# Designing a minibinder against a Mesorhizobium methyltransferase

The target is an S-adenosyl-L-methionine-dependent methyltransferase from an unclassified Mesorhizobium, possibly a single domain of it: MEDASPSRTALRVARLRALHQFSPQAALFRDRCALAILGEAAPNAGELSQEDEHGRRMRLFVASRDRLAEDWLSAAVRRGVRQVVVLGAGLDTFALRNPYPDLAVFEVDHPATQAWKRQRIAEAGLAEPAGAAFVPVDFERQSLAGELAAAGLKTTEPGFFIWLGVVPYLTREAIFATLGYIAGLPGSL

The starting binder has 67 residues: MPEYSDDPKEQLRQFIDNLVLSGLFGVYLYAEDNGMSPEEKEKKLKEWMEFAEEIKKKFLKMIEKKQ

Structure prediction before any mutation:
């Protein structure tokens, strides 16, 4: 039996991000990979024309959130940060568009969602980015700290954390443990 | 959209505010995907906001103690 899954939520968010690329406000957040990663699930410009006000607010919220995160990451990279951790990456495309050759990207997501993303990348003919690590974590059963360390995160160096999704799929204990871990790292944020 | 700040306390506040807003959005999508009634949806959103206040108390207090 399937609950609503992180993959369904990730798909909805990704479609909003892609739909935004057709809008007059596309400059708020341009994403060259947003349509490609969706393949046959991609929206078209006609869907934007049929958007109601609620859908418009949701779409603009996603675009604004993503723009803010990437702007803050840019500022962090200018200060010397060389590691970014994207929690709940879903179908986010920053790793595919990463303009910083020395920035290590750690994408953390539930194993099923991450496997699906990697399948989407392959089917879209996109190369998996050389500077990215895909870190599958079931927050209910695995240690985020342990899995990031195994993937090569250097806890003695600065890191920038972006939290995109997963929150409604986690227990309060998992959320609290994750925040405690981030707050305890030197130079995070 | 808030501007980037070099102040560590303001950065943490903005990170938590963004987490809270992203969580509200995520809870809304979760409730919709599960076919929740308007009453169930409002209850879930209220529970998230109560937890968000708990998060703010703990982590912003930690930053203030470092001052």
């Amino acid at each position: 039996m399937e609950d609503a899954s992180p993959s369904r939520t990730a798909l909805r968010v990704a479609r909003l991000r892609a739909l935004h690329q057709f809008s007059p406000q596309a400059a708020l957040f341009r994403d060259r990979c947003a349509l490609a990663i969706l393949g046959e699930a991609a929206p078209n410009a006609g869907e934007l024309s049929q958007e109601d006000e609620h859908g418009r607010r949701m779409r603009l919220f996603v675009a604004s959130r993503d723009r803010l995160a990437e702007d803050w990451l840019s500022a962090a990279v200018r200060r010397g940060v060389r590691q970014v951790v994207v929690l709940g990456a879903g179908l986010d495309t920053f790793a595919l568009r990463n303009p910083y050759p020395d920035l290590a990207v750690f994408e953390v997501d539930h194993p099923a969602t991450q496997a699906w993303k990697r399948q989407r990348i392959a089917e879209a003919g996109l190369a998996e980015p050389a500077g990215a690590a895909f870190v599958p974590v079931d927050f209910e059963r695995q240690s985020l700290a342990g899995e990031l360390a195994a993937a090569g995160l250097k806890t003695t160096e600065p890191g920038f954390f972006i939290w995109l999704g997963v929150v409604p799929y986690l227990t309060r204990e998992a959320i609290f443990a994750t925040l405690g871990y981030i707050a305890g790292l030197p130079g995070s944020l | 959209m808030p501007e980037y700040s070099d102040d560590p306390k303001e950065q943490l506040r903005q990170f938590i505010d963004n987490l809270v807003l992203s969580g509200l959005f995520g809870v809304y999508l979760y409730a919709e995907d599960n076919g929740m009634s308007p009453e169930e949806k409002e209850k879930k959103l209220k529970e998230w906001m109560e937890f968000a206040e708990e998060i703010k108390k703990k982590f912003l207090k930690m930053i203030e103690k470092k001052q």

The site is largely helical. The binder's N-terminal loop lies near target L68 and A75, helix 1 runs past target W72, F61, M58 and R12, and helix 2 covers target R172, I175, F176 and L179. All structures and binding outcomes here are computed predictions, not measurements.

## Round 1: E32→N and I55→D

In helix 1, E32 forms a salt bridge with target R12; in helix 2, I55 grazes target I175 and L179. The mutant ranks worse than the starting design, which remains the current lead. It cannot be placed reliably on the target. Losing an ion pair or putting a charge beside nonpolar residues could be responsible.

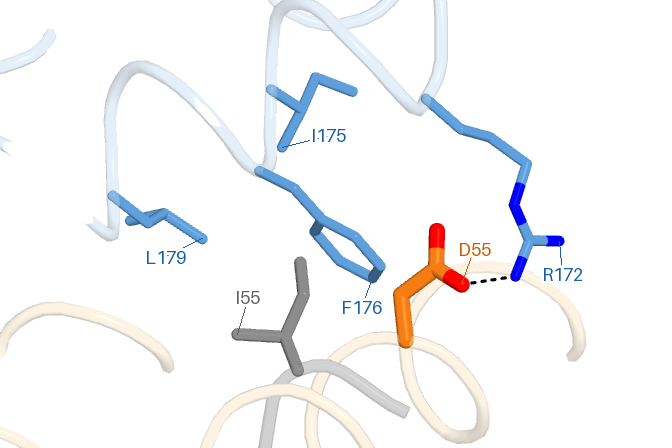
I55→D near target I175, F176 and L179, with the old side chain gray, the new one orange and target residues blue. Only one of the repeated predictions is pictured each time, with dashes for its possible hydrogen bonds; the discussion ignores those that don't recur across predictions.

## Round 2: F25→D

F25, in helix 1, rests against target M58, F61 and V62. The mutant scores about level with the current lead and is not kept. Aspartate still touches M58 and F61 and adds a salt bridge to target R65, which may offset the lost aromatic surface.

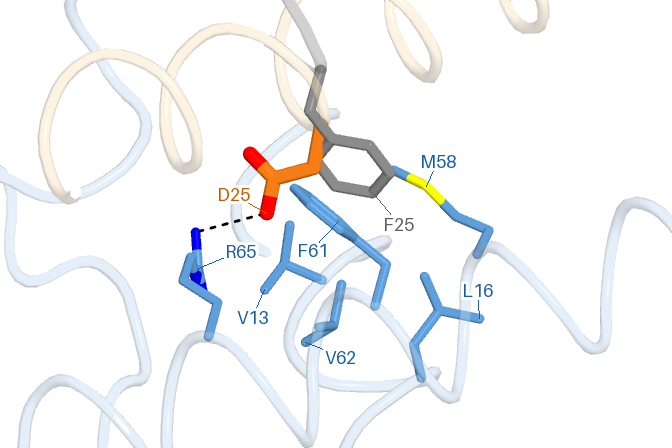
F25→D among target M58, F61, V62 and R65.

## Round 3: Q11→H and L21→V

In helix 1, Q11 brushes target W72, R79 and L189, while L21 contacts target F61. The ranking is essentially unchanged, so neither mutation is retained. H11 hydrogen-bonds to R79 and meets L189, and V21 still reaches F61. The added contacts bring no evident benefit.

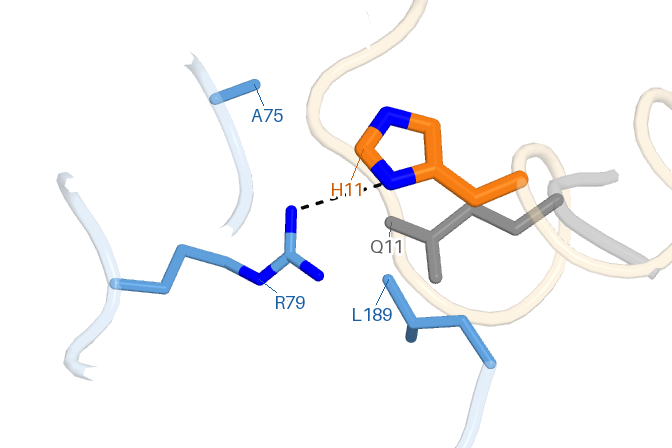
Q11→H beside target A75, R79 and L189.

## Round 4: K66→R

K66, near the end of helix 2, has no consistent partner on the target. This mutation is predicted to stabilize the complex, and the mutant becomes the current lead. R66 lies against target A183, although binder D33 loses its salt bridge to target R12. Arginine's longer reach and broad guanidinium group may help it settle against the end of the target helix.

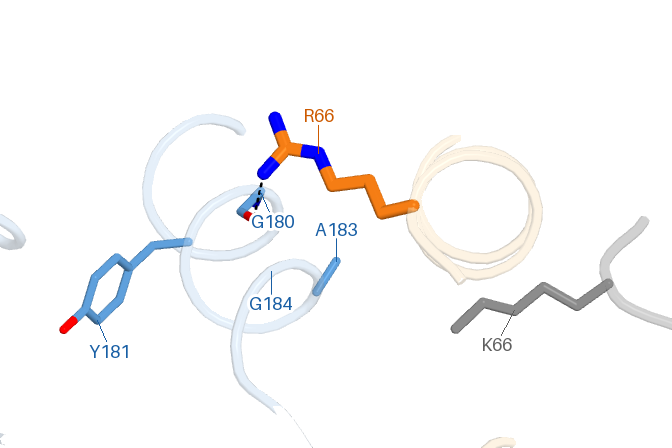
K66→R near target G180, A183 and G184, with the old binder superimposed on the new pose.

## Round 5: Q14→E and D33→P

In helix 1, Q14 leans on target W72, and D33 hydrogen-bonds to the side chain and backbone of target T9. The mutant is a far poorer predicted binder and is discarded. No dependable binding geometry emerges. Proline cannot reproduce aspartate's hydrogen bonds and may distort the helix, but the new charge beside W72 could also contribute.

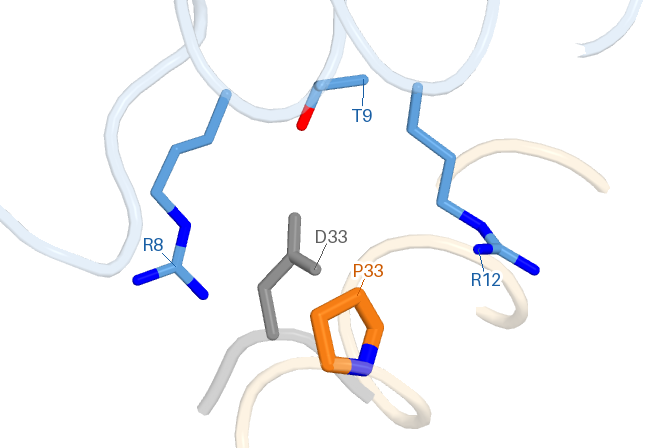
D33→P near target R8, T9 and R12.

## Round 6: E54→K and I55→R

These helix 2 neighbors both contact target F176, and E54 also pairs with target R172. The mutant scores far below the current lead and is dropped. Its placement is uncertain. Plausibly, K54 repels R172, while R55 brings a charge into a hydrophobic patch.

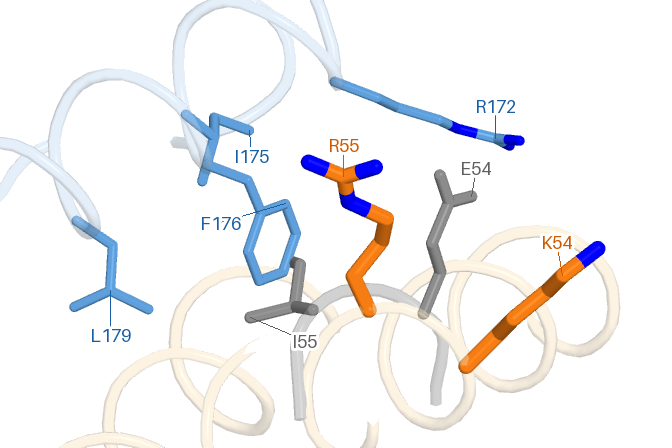
I55→R and E54→K facing target R172, I175, F176 and L179.

## Round 7: M1→L and Y30→K

The N-terminal M1 only skims target L28, R67 and L68; Y30, in helix 1, sits against target Y169. The pair ranks better and is carried forward. L1 contacts R67, while K30 touches Y169 and target P168 and hydrogen-bonds to the P168 backbone. The salt bridge from binder D33 to target R12 returns. Lysine's flexible chain and terminal hydrogen-bond donor may suit this spot, though L1 could share the credit.

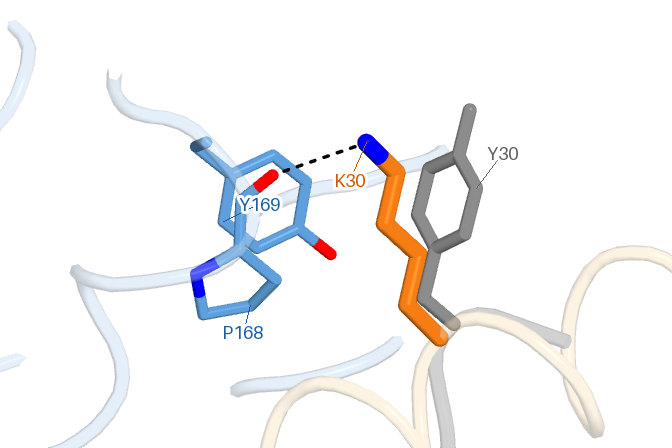
Y30→K beside target P168 and Y169.

## Round 8: L19→E and F51→Y

L19, in helix 1, contacts target W163 and L179. F51, in helix 2, lies against target R172, I175 and F176. Together the mutations are predicted to destabilize the complex greatly, and both are rejected. The binder finds no convincing position. Burying glutamate is probably costly, and tyrosine's hydroxyl may also fit poorly.

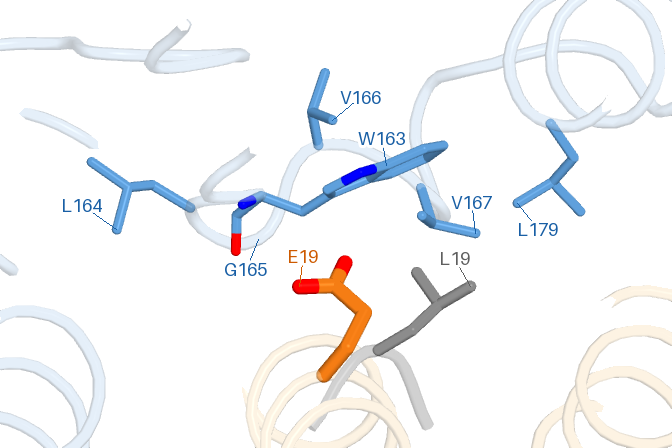
L19→E near target W163, V167 and L179.

## Round 9: G23→I and K30→Y

In helix 1, G23 scarcely reaches target V167, while K30 touches target P168 and Y169 and bonds to the P168 backbone. This mutant ranks far worse, leaving the current lead in place. I23 meets V167 and Y30 keeps only Y169, while binder S22 loses hydrogen bonds to the backbone of target W163 and L164. Isoleucine may push the helix away, compounding the loss of lysine's bond.

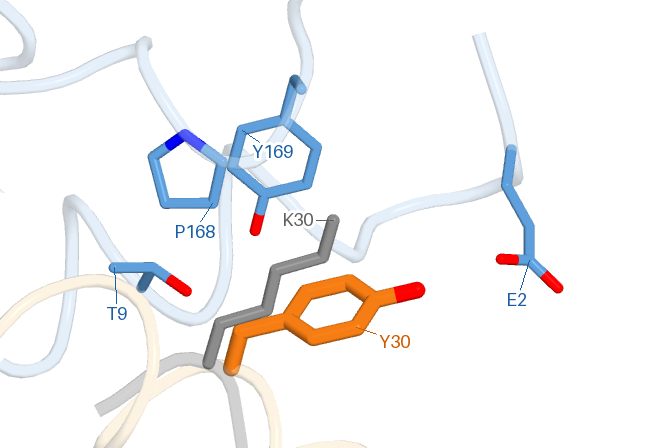
K30→Y near target T9, P168 and Y169.

## Round 10: F25→W and F59→W

F25 contacts target M58, F61 and V62; F59, in helix 2, contacts target L179, A183 and L189. The mutant falls far below the current lead and is set aside. Its docking is unresolved. Tryptophan preserves aromatic character, so excess bulk at one or both positions is a likely cause.

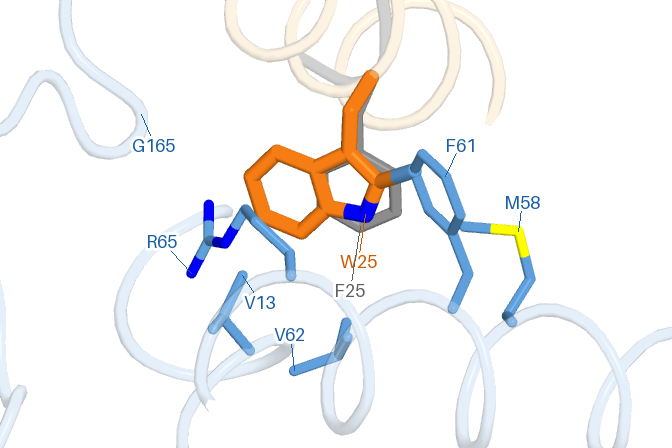
F25→W among target M58, F61, V62 and R65.

## Round 11: Y4→L and L29→M

Y4, in the N-terminal loop, touches target A75, and L29, in helix 1, touches target T9 and R12. The result is a far better predicted binder and becomes the current lead. L4 contacts A75 and target W72, and its backbone hydrogen-bonds to target R79. M29 keeps leucine's partners and adds target M58. The backbone of binder P2 also bonds to W72. A better-seated loop and methionine's longer reach may both contribute.

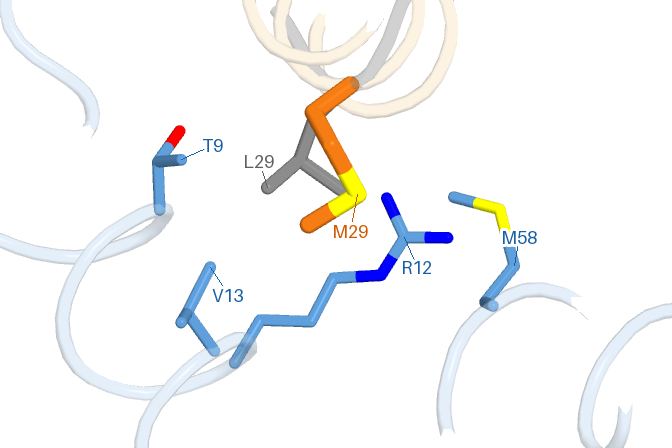
L29→M among target T9, R12, V13 and M58.

## Round 12: N34→E and K41→I

Neither N34 in helix 1 nor K41 in helix 2 engages the target consistently. The mutant ranks about the same and is not adopted. Both replacements also lack lasting contacts, which probably explains the indifference.

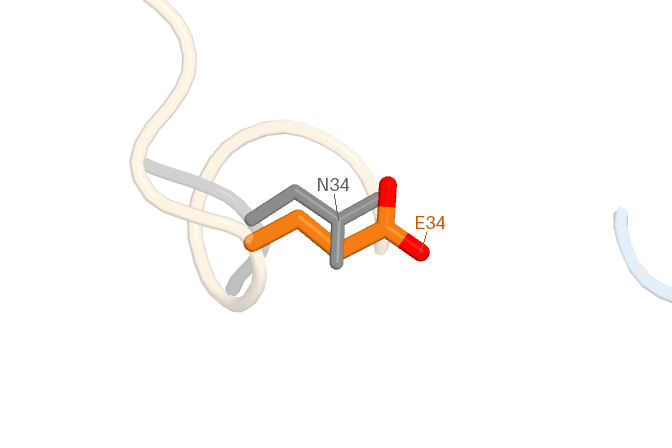
N34→E, with no target residue close enough to be drawn.

## Round 13: L4→E and I55→L

L4 contacts target W72 and A75, with a backbone bond to target R79; I55 contacts target I175 and F176. The pair is predicted to destabilize the complex strongly and is discarded. E4 keeps A75 and gains a salt bridge to target R78, but loses W72 and R79. L55 retains isoleucine's partners. The loop therefore seems the likelier cause, although altered shape at position 55 may matter.

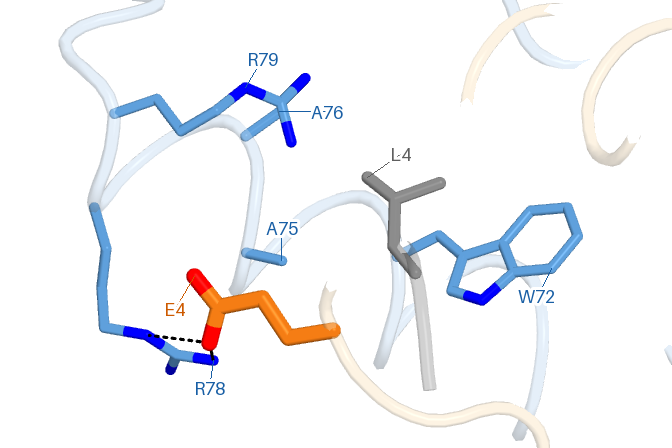
L4→E near target W72, A75, R78 and R79.

## Round 14: D6→F and I55→Y

D6, in the loop, forms a salt bridge with target R79, and I55 sits against target I175 and F176. The mutant scores far below the current lead, which stands. No trustworthy arrangement is found. Phenylalanine cannot form the ion pair, and tyrosine may crowd the helix 2 interface.

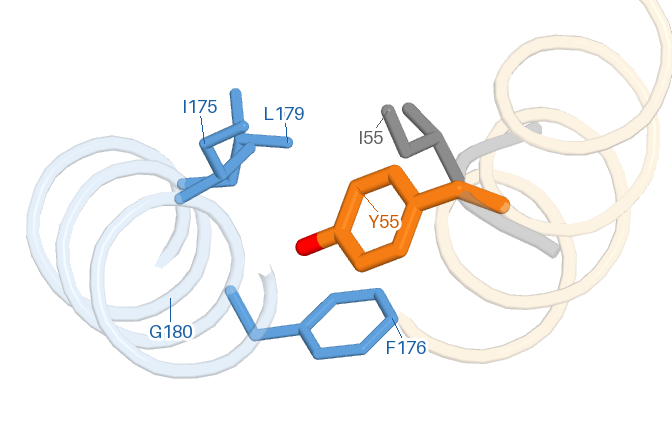
I55→Y facing target I175, F176, L179 and G180.

## Round 15: L21→V and K58→E

L21 touches target F61, and K58, in helix 2, touches target F176. Predicted binding hardly shifts, and the mutations are not kept. Both replacements preserve those contacts. Position 58 probably meets the ring through its carbon chain, making the sign of its charge less important.

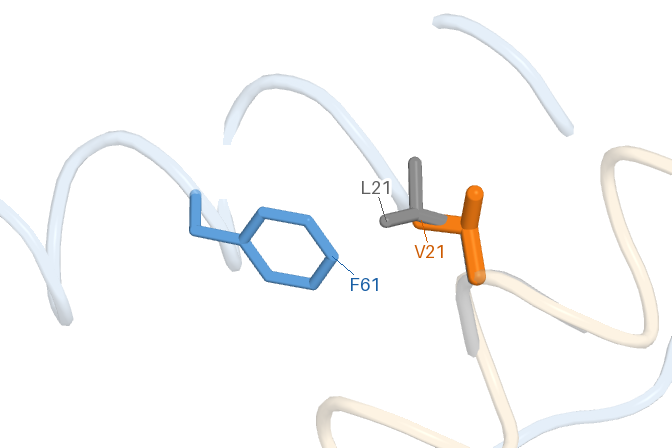
L21→V beside target F61.

## Round 16: N18→L and N34→E

In helix 1, N18 contacts target W72, while N34 has no regular partner. The mutant scores on a par with the current lead and does not replace it. L18 keeps W72 and adds target L164, and E34 touches target A4. Lost hydrogen bonds from binder K30, D33 and R66 may cancel these gains.

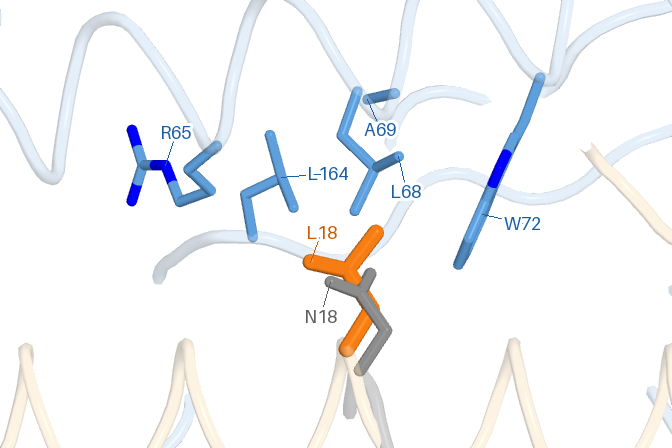
N18→L near target L68, W72 and L164.

## What this target wants from a binder

The best design comes from round 11 and carries M1→L, Y4→L, L29→M, Y30→K and K66→R. It ranks far better than the start, with a confidently predicted interface.

Its sequence is: LPELSDDPKEQLRQFIDNLVLSGLFGVYMKAEDNGMSPEEKEKKLKEWMEFAEEIKKKFLKMIEKRQ

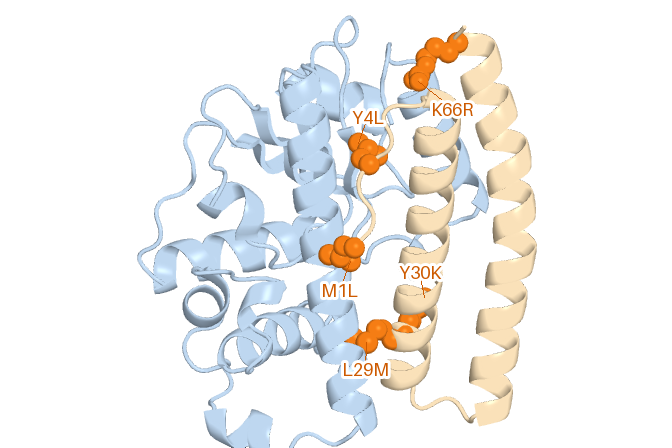
The final complex, with the target pale blue, the binder pale orange and side chains that differ from the start as orange spheres.

The predictions favor a hydrophobic center: binder L19 against target W163, and binder F51, I55 and F59 along target I175, F176 and L179. They also favor leucine at binder position 4 beside target W72 and A75, and methionine at 29 reaching target M58.

Around this center, they favor acids at binder positions 6, 32, 33 and 54, paired with target R79, R12 and R172. Long hydrogen-bond donors suit positions 30 and 66: K30 reaches the backbone of target P168, and R66 that of target I182, L185 and S188. Of the retained mutations, only K66→R is tested alone.

Binder positions 21, 34, 41 and 58 appear tolerant, and 25 accepts aspartate near target R65. Judging from paired mutations, the changes to avoid are charge at 4, 19 or 55, extra bulk at 23, 25, 55 or 59, proline at 33, and removal of the acids that face target arginines.